# Designing a nanobody against a DUF5678 domain-containing protein

The target is a DUF5678 domain-containing protein.

Target sequence: MSKSHDWIEKERKTLRKKYPEKVILVCESKVVKVFDTPANIQEVFKEADKICGEKDWSWAYISATEERMILWH

Starting nanobody: EVQLVESGGGLVQPGGSLTLSCAASGFTFSDYDMAWYRQAPGKKRELVAYIGVGGITSYMKSVKGRFTISRDNAKNSVYLQMNSLRAEDTAVYYCAASYGGSRPRYWGQGTLVTVSS

The two are predicted to dock like this:
């Protein structure tokens, strides 16, 4: 299990307030990039390599509601 | 022990087709997103195709319409059908597994695809 994934799930209530309907990229327990939806997964992975490098990272869609969905092109 | 083993690479002429396979073991395959990456000499490794747990797919722009990723959870396998191959598709192709939208956790050793006359 990824530390960044676990952090996102732990913080999801706070993240929902800050980034409703956005895709976020997280490493080092910080949101390092925000993408508009629908997002391009290729761009998300490219930015993750660029910003987070070899560090553990994760992305997630942040629903304004409690329902989770993946929004990709 | 986790293993991802790619196969199906080889030499093919432009316009040809290949099917890559990746056999997975040592983890709960159906819980993981699967992907194919490639790396050409002197270039950065790039995500070619992605297939999520729910079956949703994504492709890099230059391969969309030519490549198809698929998975068979009963066989713990992911596939890449590559049609209309071009010289620019020449690369080592890697199978990768991710959990929950994370950085890929597991990588295969790669299979070489060469597209040349």
């Amino acid at each position: 299990m990824s530390k960044s994934h676990d952090w996102i799930e732990k913080e999801r209530k706070t993240l929902r307030k800050k980034y409703p309907e956005k895709v976020i990229l997280v490493c080092e327990s910080k949101v390092v990039k925000v993408f508009d939806t629908p997002a391009n997964i290729q761009e998300v992975f490219k930015e993750a390599d660029k910003i987070c490098g070899e560090k553990d990272w994760s992305w997630a869609y942040i629903s304004a509601t409690e329902e989770r969905m993946i929004l990709w092109h | 022990e986790v293993q991802l083993v790619e196969s199906g690479g080889g030499l093919v002429q432009p316009g040809g087709s290949l099917t890559l396979s990746c056999a997975a073991s040592g983890f709960t395959f159906s819980d993981y997103d699967m992907a194919w990456y490639r790396q050409a000499p002197g270039k950065k490794r790039e995500l070619v195709a992605y297939i999520g747990v729910g079956g949703i797919t994504s492709y890099m722009k230059s391969v969309k319409g030519r490549f198809t990723i698929s998975r068979d959870n009963a066989k713990n396998s992911v596939y890449l059908q590559m049609n209309s191959l071009r010289a620019e598709d020449t690369a080592v192709y890697y199978c990768a597994a991710s959990y929950g939208g994370s950085r890929p956790r597991y990588w295969g050793q790669g299979t070489l695809v060469t597209v040349s006359s």

All structures and effects described here are model predictions, untested by experiment.

## Step 1: S58I/Y59L/R103S

The S58I/Y59L/R103S variant is predicted to bind the target worse than the starting nanobody. It places aliphatic side chains at two CDR2 positions and removes a long, positively charged one from CDR3. Neither design can be placed reliably on the target, so contacts cannot explain the difference. The starting design remains the incumbent, the best so far and the basis for the next step.

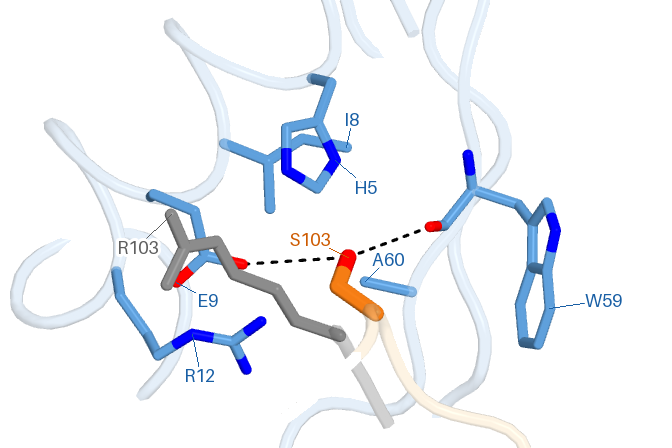
R103S, with the old binder laid onto the new pose, showing the old side chain in gray, the new in orange, and target residues including H5, E9 and W59 in blue. In every panel, a dashed line is a polar contact in that particular model; the discussion ignores those that don't recur across predictions.

## Step 2: G101Y/S102E/R105A

For G101Y/S102E/R105A, the predicted call is reduced binding. CDR3 trades a flexible glycine for an aromatic residue, gains an acid and loses a base. The binding mode stays uncertain, and the effects of bulk and charge cannot be separated. The replacements are discarded.

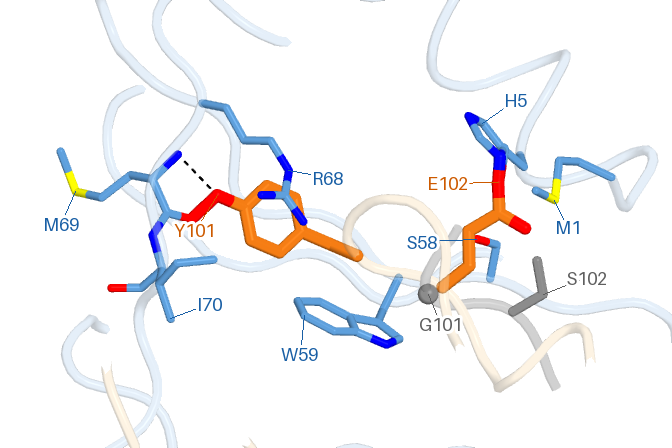
G101Y and S102E, with target residues including H5, S58, W59 and R68.

## Step 3: Y59S

According to the prediction, Y59S makes the binder no better or worse at holding the target. A plausible pose does emerge, in which the new CDR2 serine only grazes target Q42. The tyrosine ring seems dispensable in this background, but removing it brings no gain, and the incumbent stands.

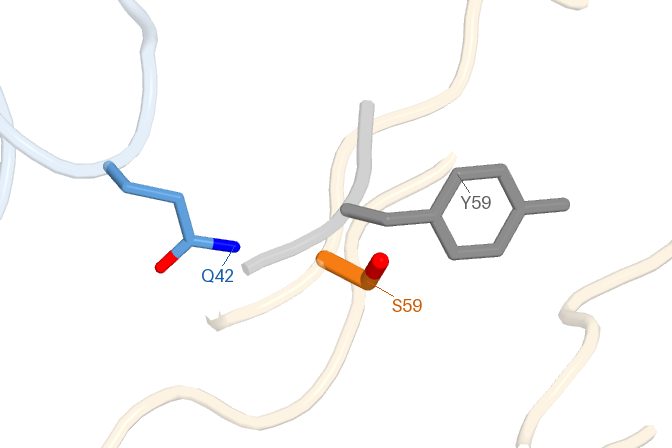
Y59S, with target Q42.

## Step 4: S58D

The binding outlook for S58D is likely negative. Aspartate puts a negative charge in place of a small, neutral CDR2 side chain. With no dependable pose before or after, the cost cannot be traced to any target residue. The binder keeps S58.

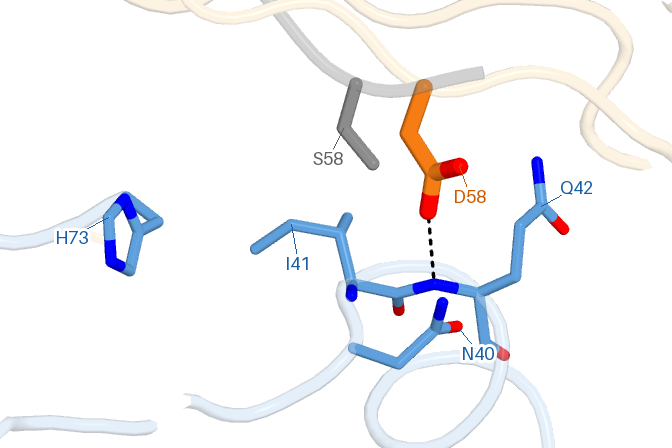
S58D, with target N40, I41, Q42 and H73.

## Step 5: V53R/I56E/R103S

With V53R/I56E/R103S, predicted binding weakens. Two hydrophobic CDR2 residues become charged, while CDR3 loses an arginine. Any of these could be responsible, and the complex is too uncertain to suggest which. None is carried forward.

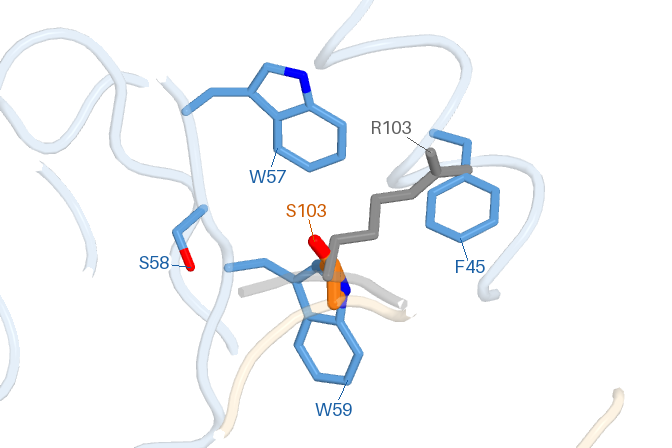
R103S, with the old binder laid onto the new pose, and target F45, W57, S58 and W59.

## Step 6: Y99F

The Y99F variant shows no gain and no loss in computed binding. This CDR3 replacement keeps the aromatic ring and removes its hydroxyl, which suggests that the hydroxyl matters little at this stage. The pose remains unresolved, and Y99 stays.

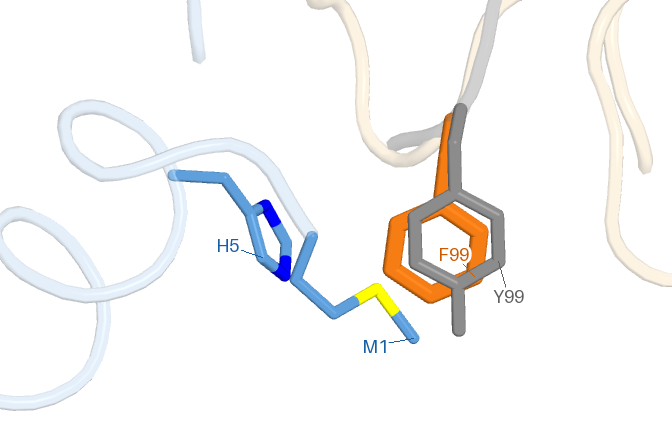
Y99F, with target M1 and H5.

## Step 7: S58T/R103S/R105Q

The prediction for S58T/R103S/R105Q is reduced binding. Threonine adds a methyl branch in CDR2, and neutral polar residues replace both CDR3 arginines. There are no trustworthy contacts to compare, and a joint result does not show that each replacement is harmful. The incumbent is unchanged.

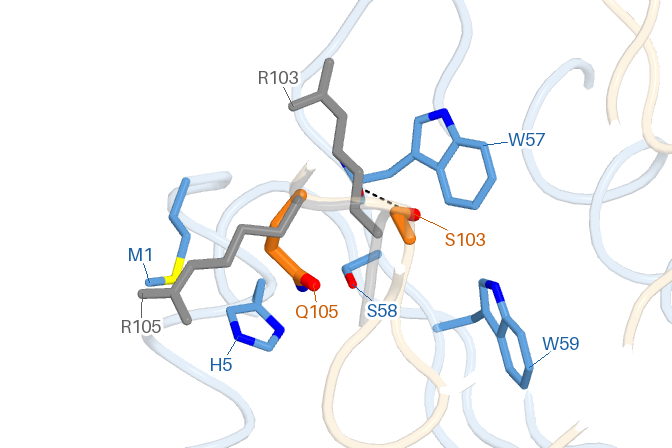
R103S and R105Q, with the old binder laid onto the new pose, and target M1, H5, W57, S58 and W59.

## Step 8: S58L

According to the prediction, S58L makes the binder worse at holding the target. Again no clear pose is available to explain why. Hydrophobic leucine and charged aspartate have each fared worse alone, as have isoleucine and threonine in combinations. One inference is that binder position 58 prefers a very small side chain, and serine is retained.

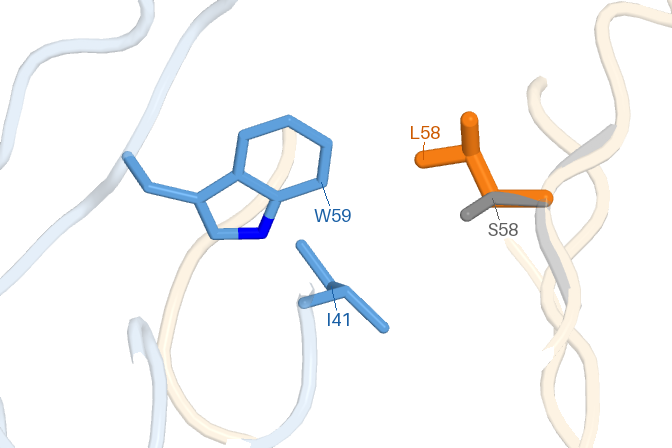
S58L, with the old binder laid onto the new pose, and target I41 and W59.

## Step 9: I56S

For I56S, the modelled outlook is negative. A branched hydrophobic residue in CDR2 becomes small and polar. The unfavorable combination in step 5 also made this position polar, so isoleucine may supply useful nonpolar surface, although no reliable contacts confirm it. The starting design is still the incumbent.

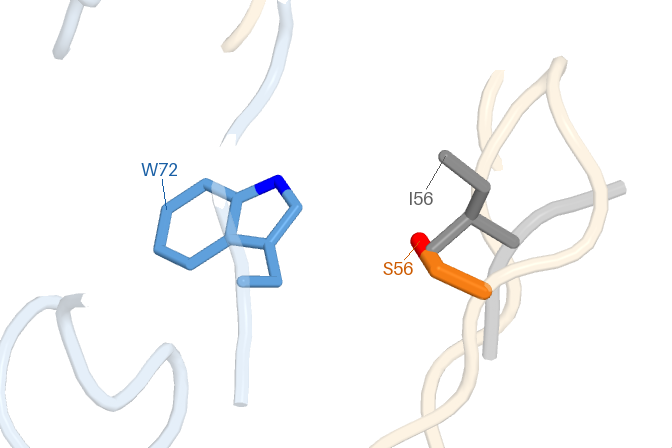
I56S, with target W72.

## Step 10: Y50W

With Y50W, predicted binding improves. Where the tyrosine design had no settled placement, the nanobody now adopts a defined one, with W50 of CDR2 resting against target I41, F45 and W59.

These target residues form a hydrophobic patch, I41 and F45 coming from a helix and W59 from a strand. Tryptophan's fused rings offer a broader face than tyrosine's single ring, and probably span the patch more fully. The Y50W design becomes the incumbent.

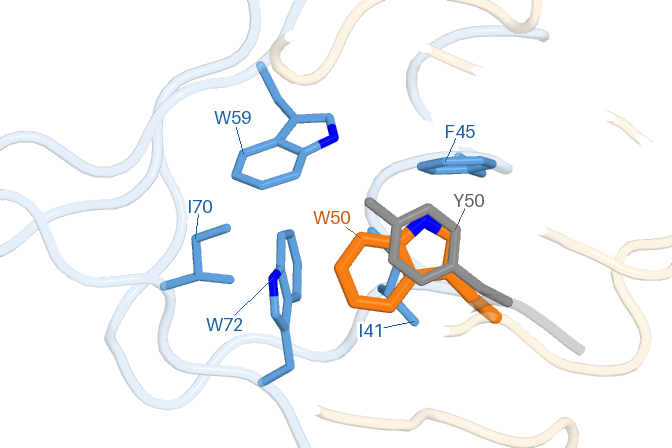
Y50W, with target I41, F45, W59, I70 and W72.

## Step 11: G100Y/R103M/P104Y

The G100Y/R103M/P104Y variant is expected to bind the target worse. In the incumbent's CDR3, the backbone of G100 hydrogen-bonds to target H5 and S58. Binder R103 lies against target E54 and W57 and makes a backbone-to-backbone hydrogen bond with W57, which binder P104 also touches.

In the variant, Y100 instead meets target W59 and bonds to the backbone of target Y61. M103 lies along target K55, D56 and W57 without the backbone bond, and Y104 contacts target S2. The unchanged binder G101 also loses a backbone hydrogen bond to target W59. The new side-chain contacts apparently fail to repay the lost main-chain bonding, though no single replacement can be blamed. The set is dropped.

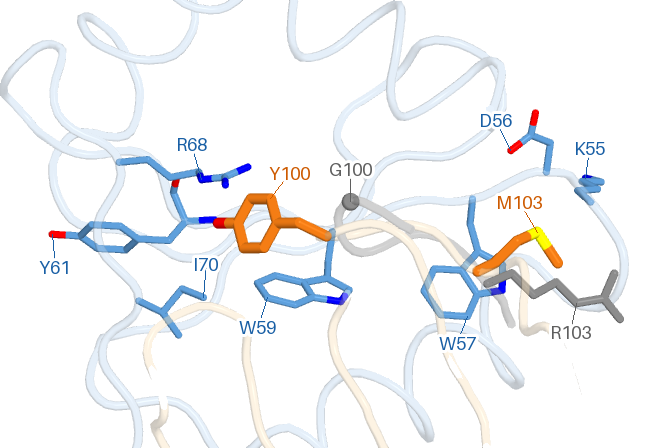
G100Y and R103M, with target residues including K55, D56, W57, W59 and Y61.

## Step 12: R103S

For R103S alone, the predicted call is reduced binding. Arginine had packed against E54 and W57 in a target loop and paired with the backbone of W57. With serine, the nanobody no longer has a well-defined pose.

Serine has the same backbone groups, so the likely loss is the long side chain, which may hold CDR3 in place while offering a positive charge near target E54. This could also have contributed in steps 1, 5 and 7. The incumbent keeps R103.

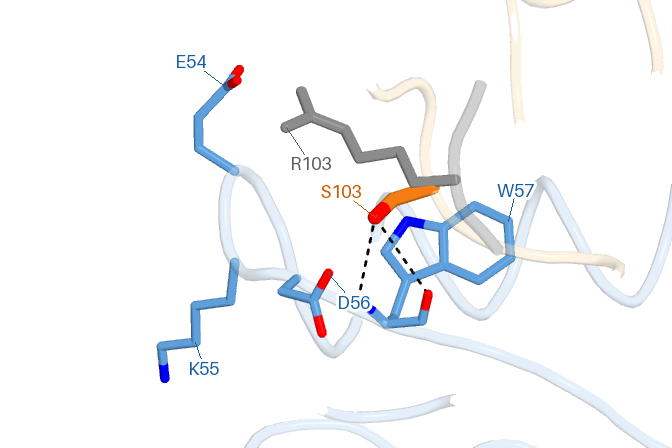
R103S, with target E54, K55, D56 and W57.

## Step 13: R105Q

According to the prediction, R105Q makes the binder better at holding the target. This CDR3 position is peripheral: arginine only brushes target M1, and glutamine only brushes target S2. Elsewhere, binder S102 gains a hydrogen bond to target S58, while binder P104 loses its packing against target W57.

The benefit may therefore be indirect, arising from a shift in how the loop sits. R105Q joins Y50W in the incumbent, even though it belonged to a losing combination in step 7.

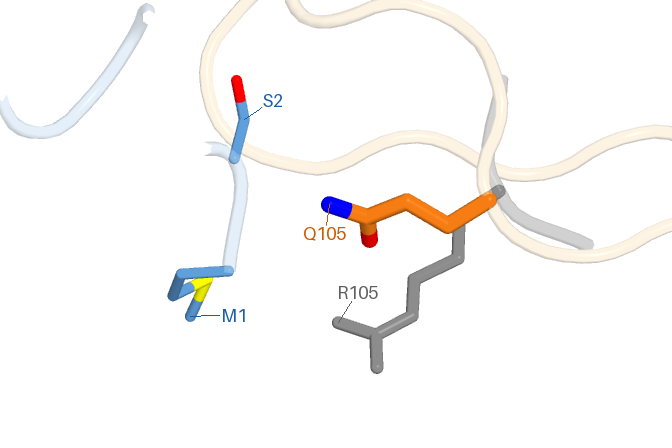
R105Q, with target M1 and S2.

## Step 14: G100F/G101Q/R103K

The computed outlook for G100F/G101Q/R103K is positive. F100 keeps glycine's backbone hydrogen bond to target H5 and adds packing against it, although the bond to target S58 goes. Q101 preserves the backbone pairing with target W59, while its side chain packs against that residue and bonds to its backbone. K103 retains arginine's contacts with target E54 and W57, including the backbone bond, and also reaches K55 and D56.

Elsewhere, binder S58 gains a hydrogen bond to target Q42. Binder S102 gives up hydrogen bonds to target S2 and S58 and simply rests against the latter.

Unlike step 11, this set adds side-chain contacts while preserving the main-chain pairing at position 103, which plausibly explains the difference. The credit belongs to the group, and all three replacements enter the incumbent.

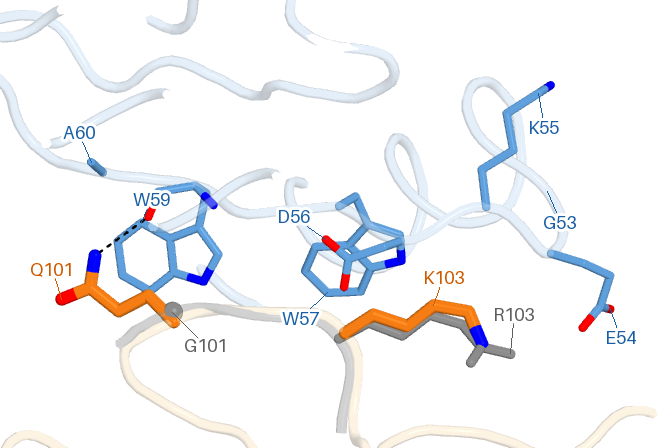
R103K and G101Q, with target residues including E54, K55, D56, W57 and W59.

## Step 15: S102Y

With S102Y, predicted binding weakens sharply. Serine fits against target S58, whereas the tyrosine variant cannot be placed with any certainty. Position 102 lies between binder Q101 and K103, both paired with the target backbone, so a bulky ring here probably pries that segment away. S102 is retained.

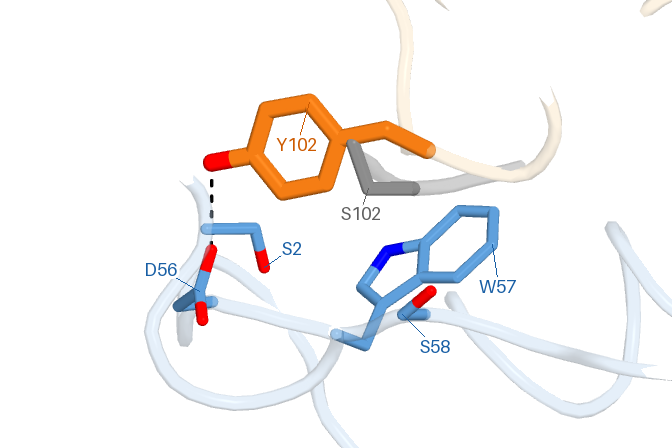
S102Y, with target S2, D56, W57 and S58.

## Step 16: S98G

The S98G variant is predicted to bind the target better. Neither residue makes a lasting target contact from this position near the start of CDR3. Farther along the loop, S102 regains hydrogen bonds to target S2 and S58, P104 comes to rest on target F45, and Q101 loses a backbone hydrogen bond to target S58.

Glycine permits backbone angles that serine disfavors, and may let the loop settle more comfortably. S98G is added to the incumbent.

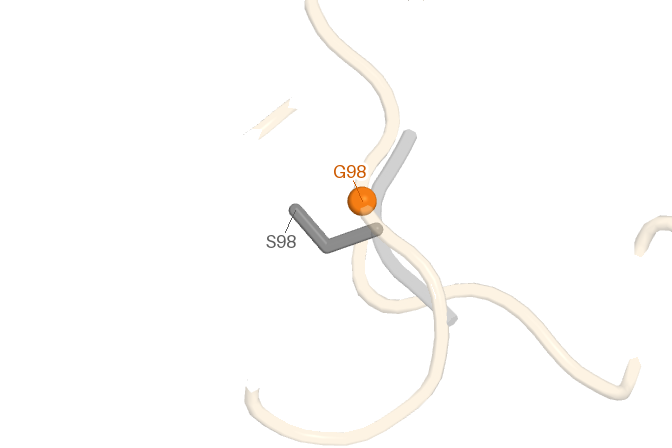
S98G, with no target residue near enough to be drawn.

## Step 17: W50I

For W50I, the prediction is greatly reduced binding. Tryptophan bridges target I41, F45 and W59, and with isoleucine the defined pose disappears. Isoleucine is hydrophobic and the original tyrosine is aromatic, yet both do worse, which suggests that the patch needs the size and flat shape of the indole ring. W50 stays.

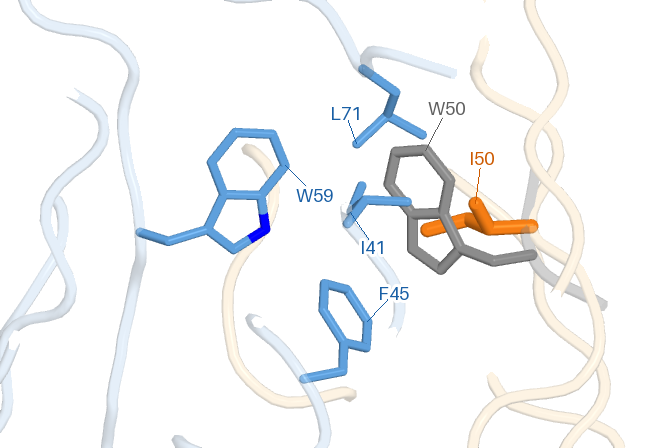
W50I, with target I41, F45, W59 and L71.

## Step 18: Y99R

According to the prediction, Y99R leaves the binder worse at holding the target. Tyrosine lies against target M1 and H5, while arginine finds no stable partner. The backbones of binder F100 and Q101 gain hydrogen bonds to target S58, but P104 loses its contact with target F45.

Together with the neutral Y99F result in the starting background, this suggests that the aromatic ring is the useful feature at position 99. The incumbent keeps Y99.

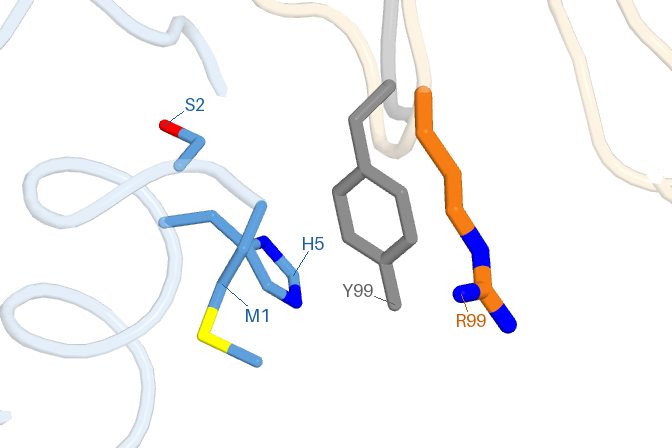
Y99R, with target M1, S2 and H5.

## The resulting design

The best design overall carries Y50W/S98G/G100F/G101Q/R103K/R105Q. It is predicted to bind far better than the starting nanobody, and its interface is modelled with confidence.

Final sequence: EVQLVESGGGLVQPGGSLTLSCAASGFTFSDYDMAWYRQAPGKKRELVAWIGVGGITSYMKSVKGRFTISRDNAKNSVYLQMNSLRAEDTAVYYCAAGYFQSKPQYWGQGTLVTVSS

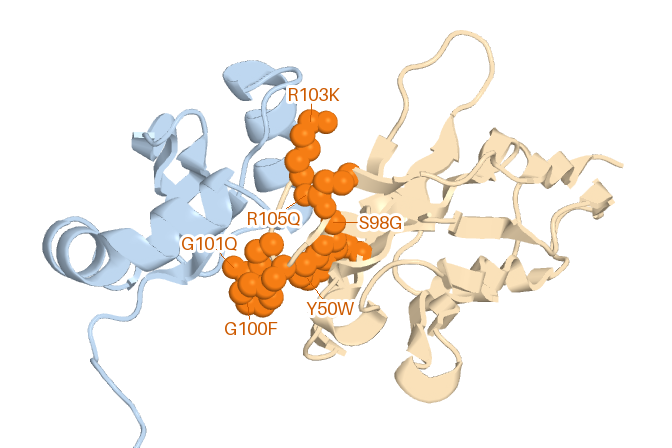
The whole final complex, with the target in pale blue, the binder in pale orange, and side chains that differ from the start as orange spheres.

## What this target wants from a binder

The predictions favor broad hydrophobic cover over target I41, F45 and W59, supplied by tryptophan at binder position 50. Around it, framework L47 packs against target Q42 and F45, P104 against target F45, and the binder's small S58 against target I41.

They also favor a CDR3 that pairs its backbone with target W59 and W57, through positions 101 and 103. Glutamine at 101 adds packing and a side-chain hydrogen bond, and a long, basic residue at 103 lies along the target's E54–W57 loop. Between them, a small serine at 102 bonds to target S2 and S58. Aromatic rings at 99 and 100 cover target H5, although F100, Q101 and K103 are supported only as a set. Glycine at 98 and glutamine at 105 appear to help indirectly.

The predictions argue against a smaller side chain at binder position 50, a bulky ring at 102, a short side chain at 103 and arginine at 99. Larger residues at 58 and polar ones at 56 also look unfavorable, though that evidence comes from designs with uncertain poses. Added CDR3 bulk appears to pay only where the backbone pairing with the target survives.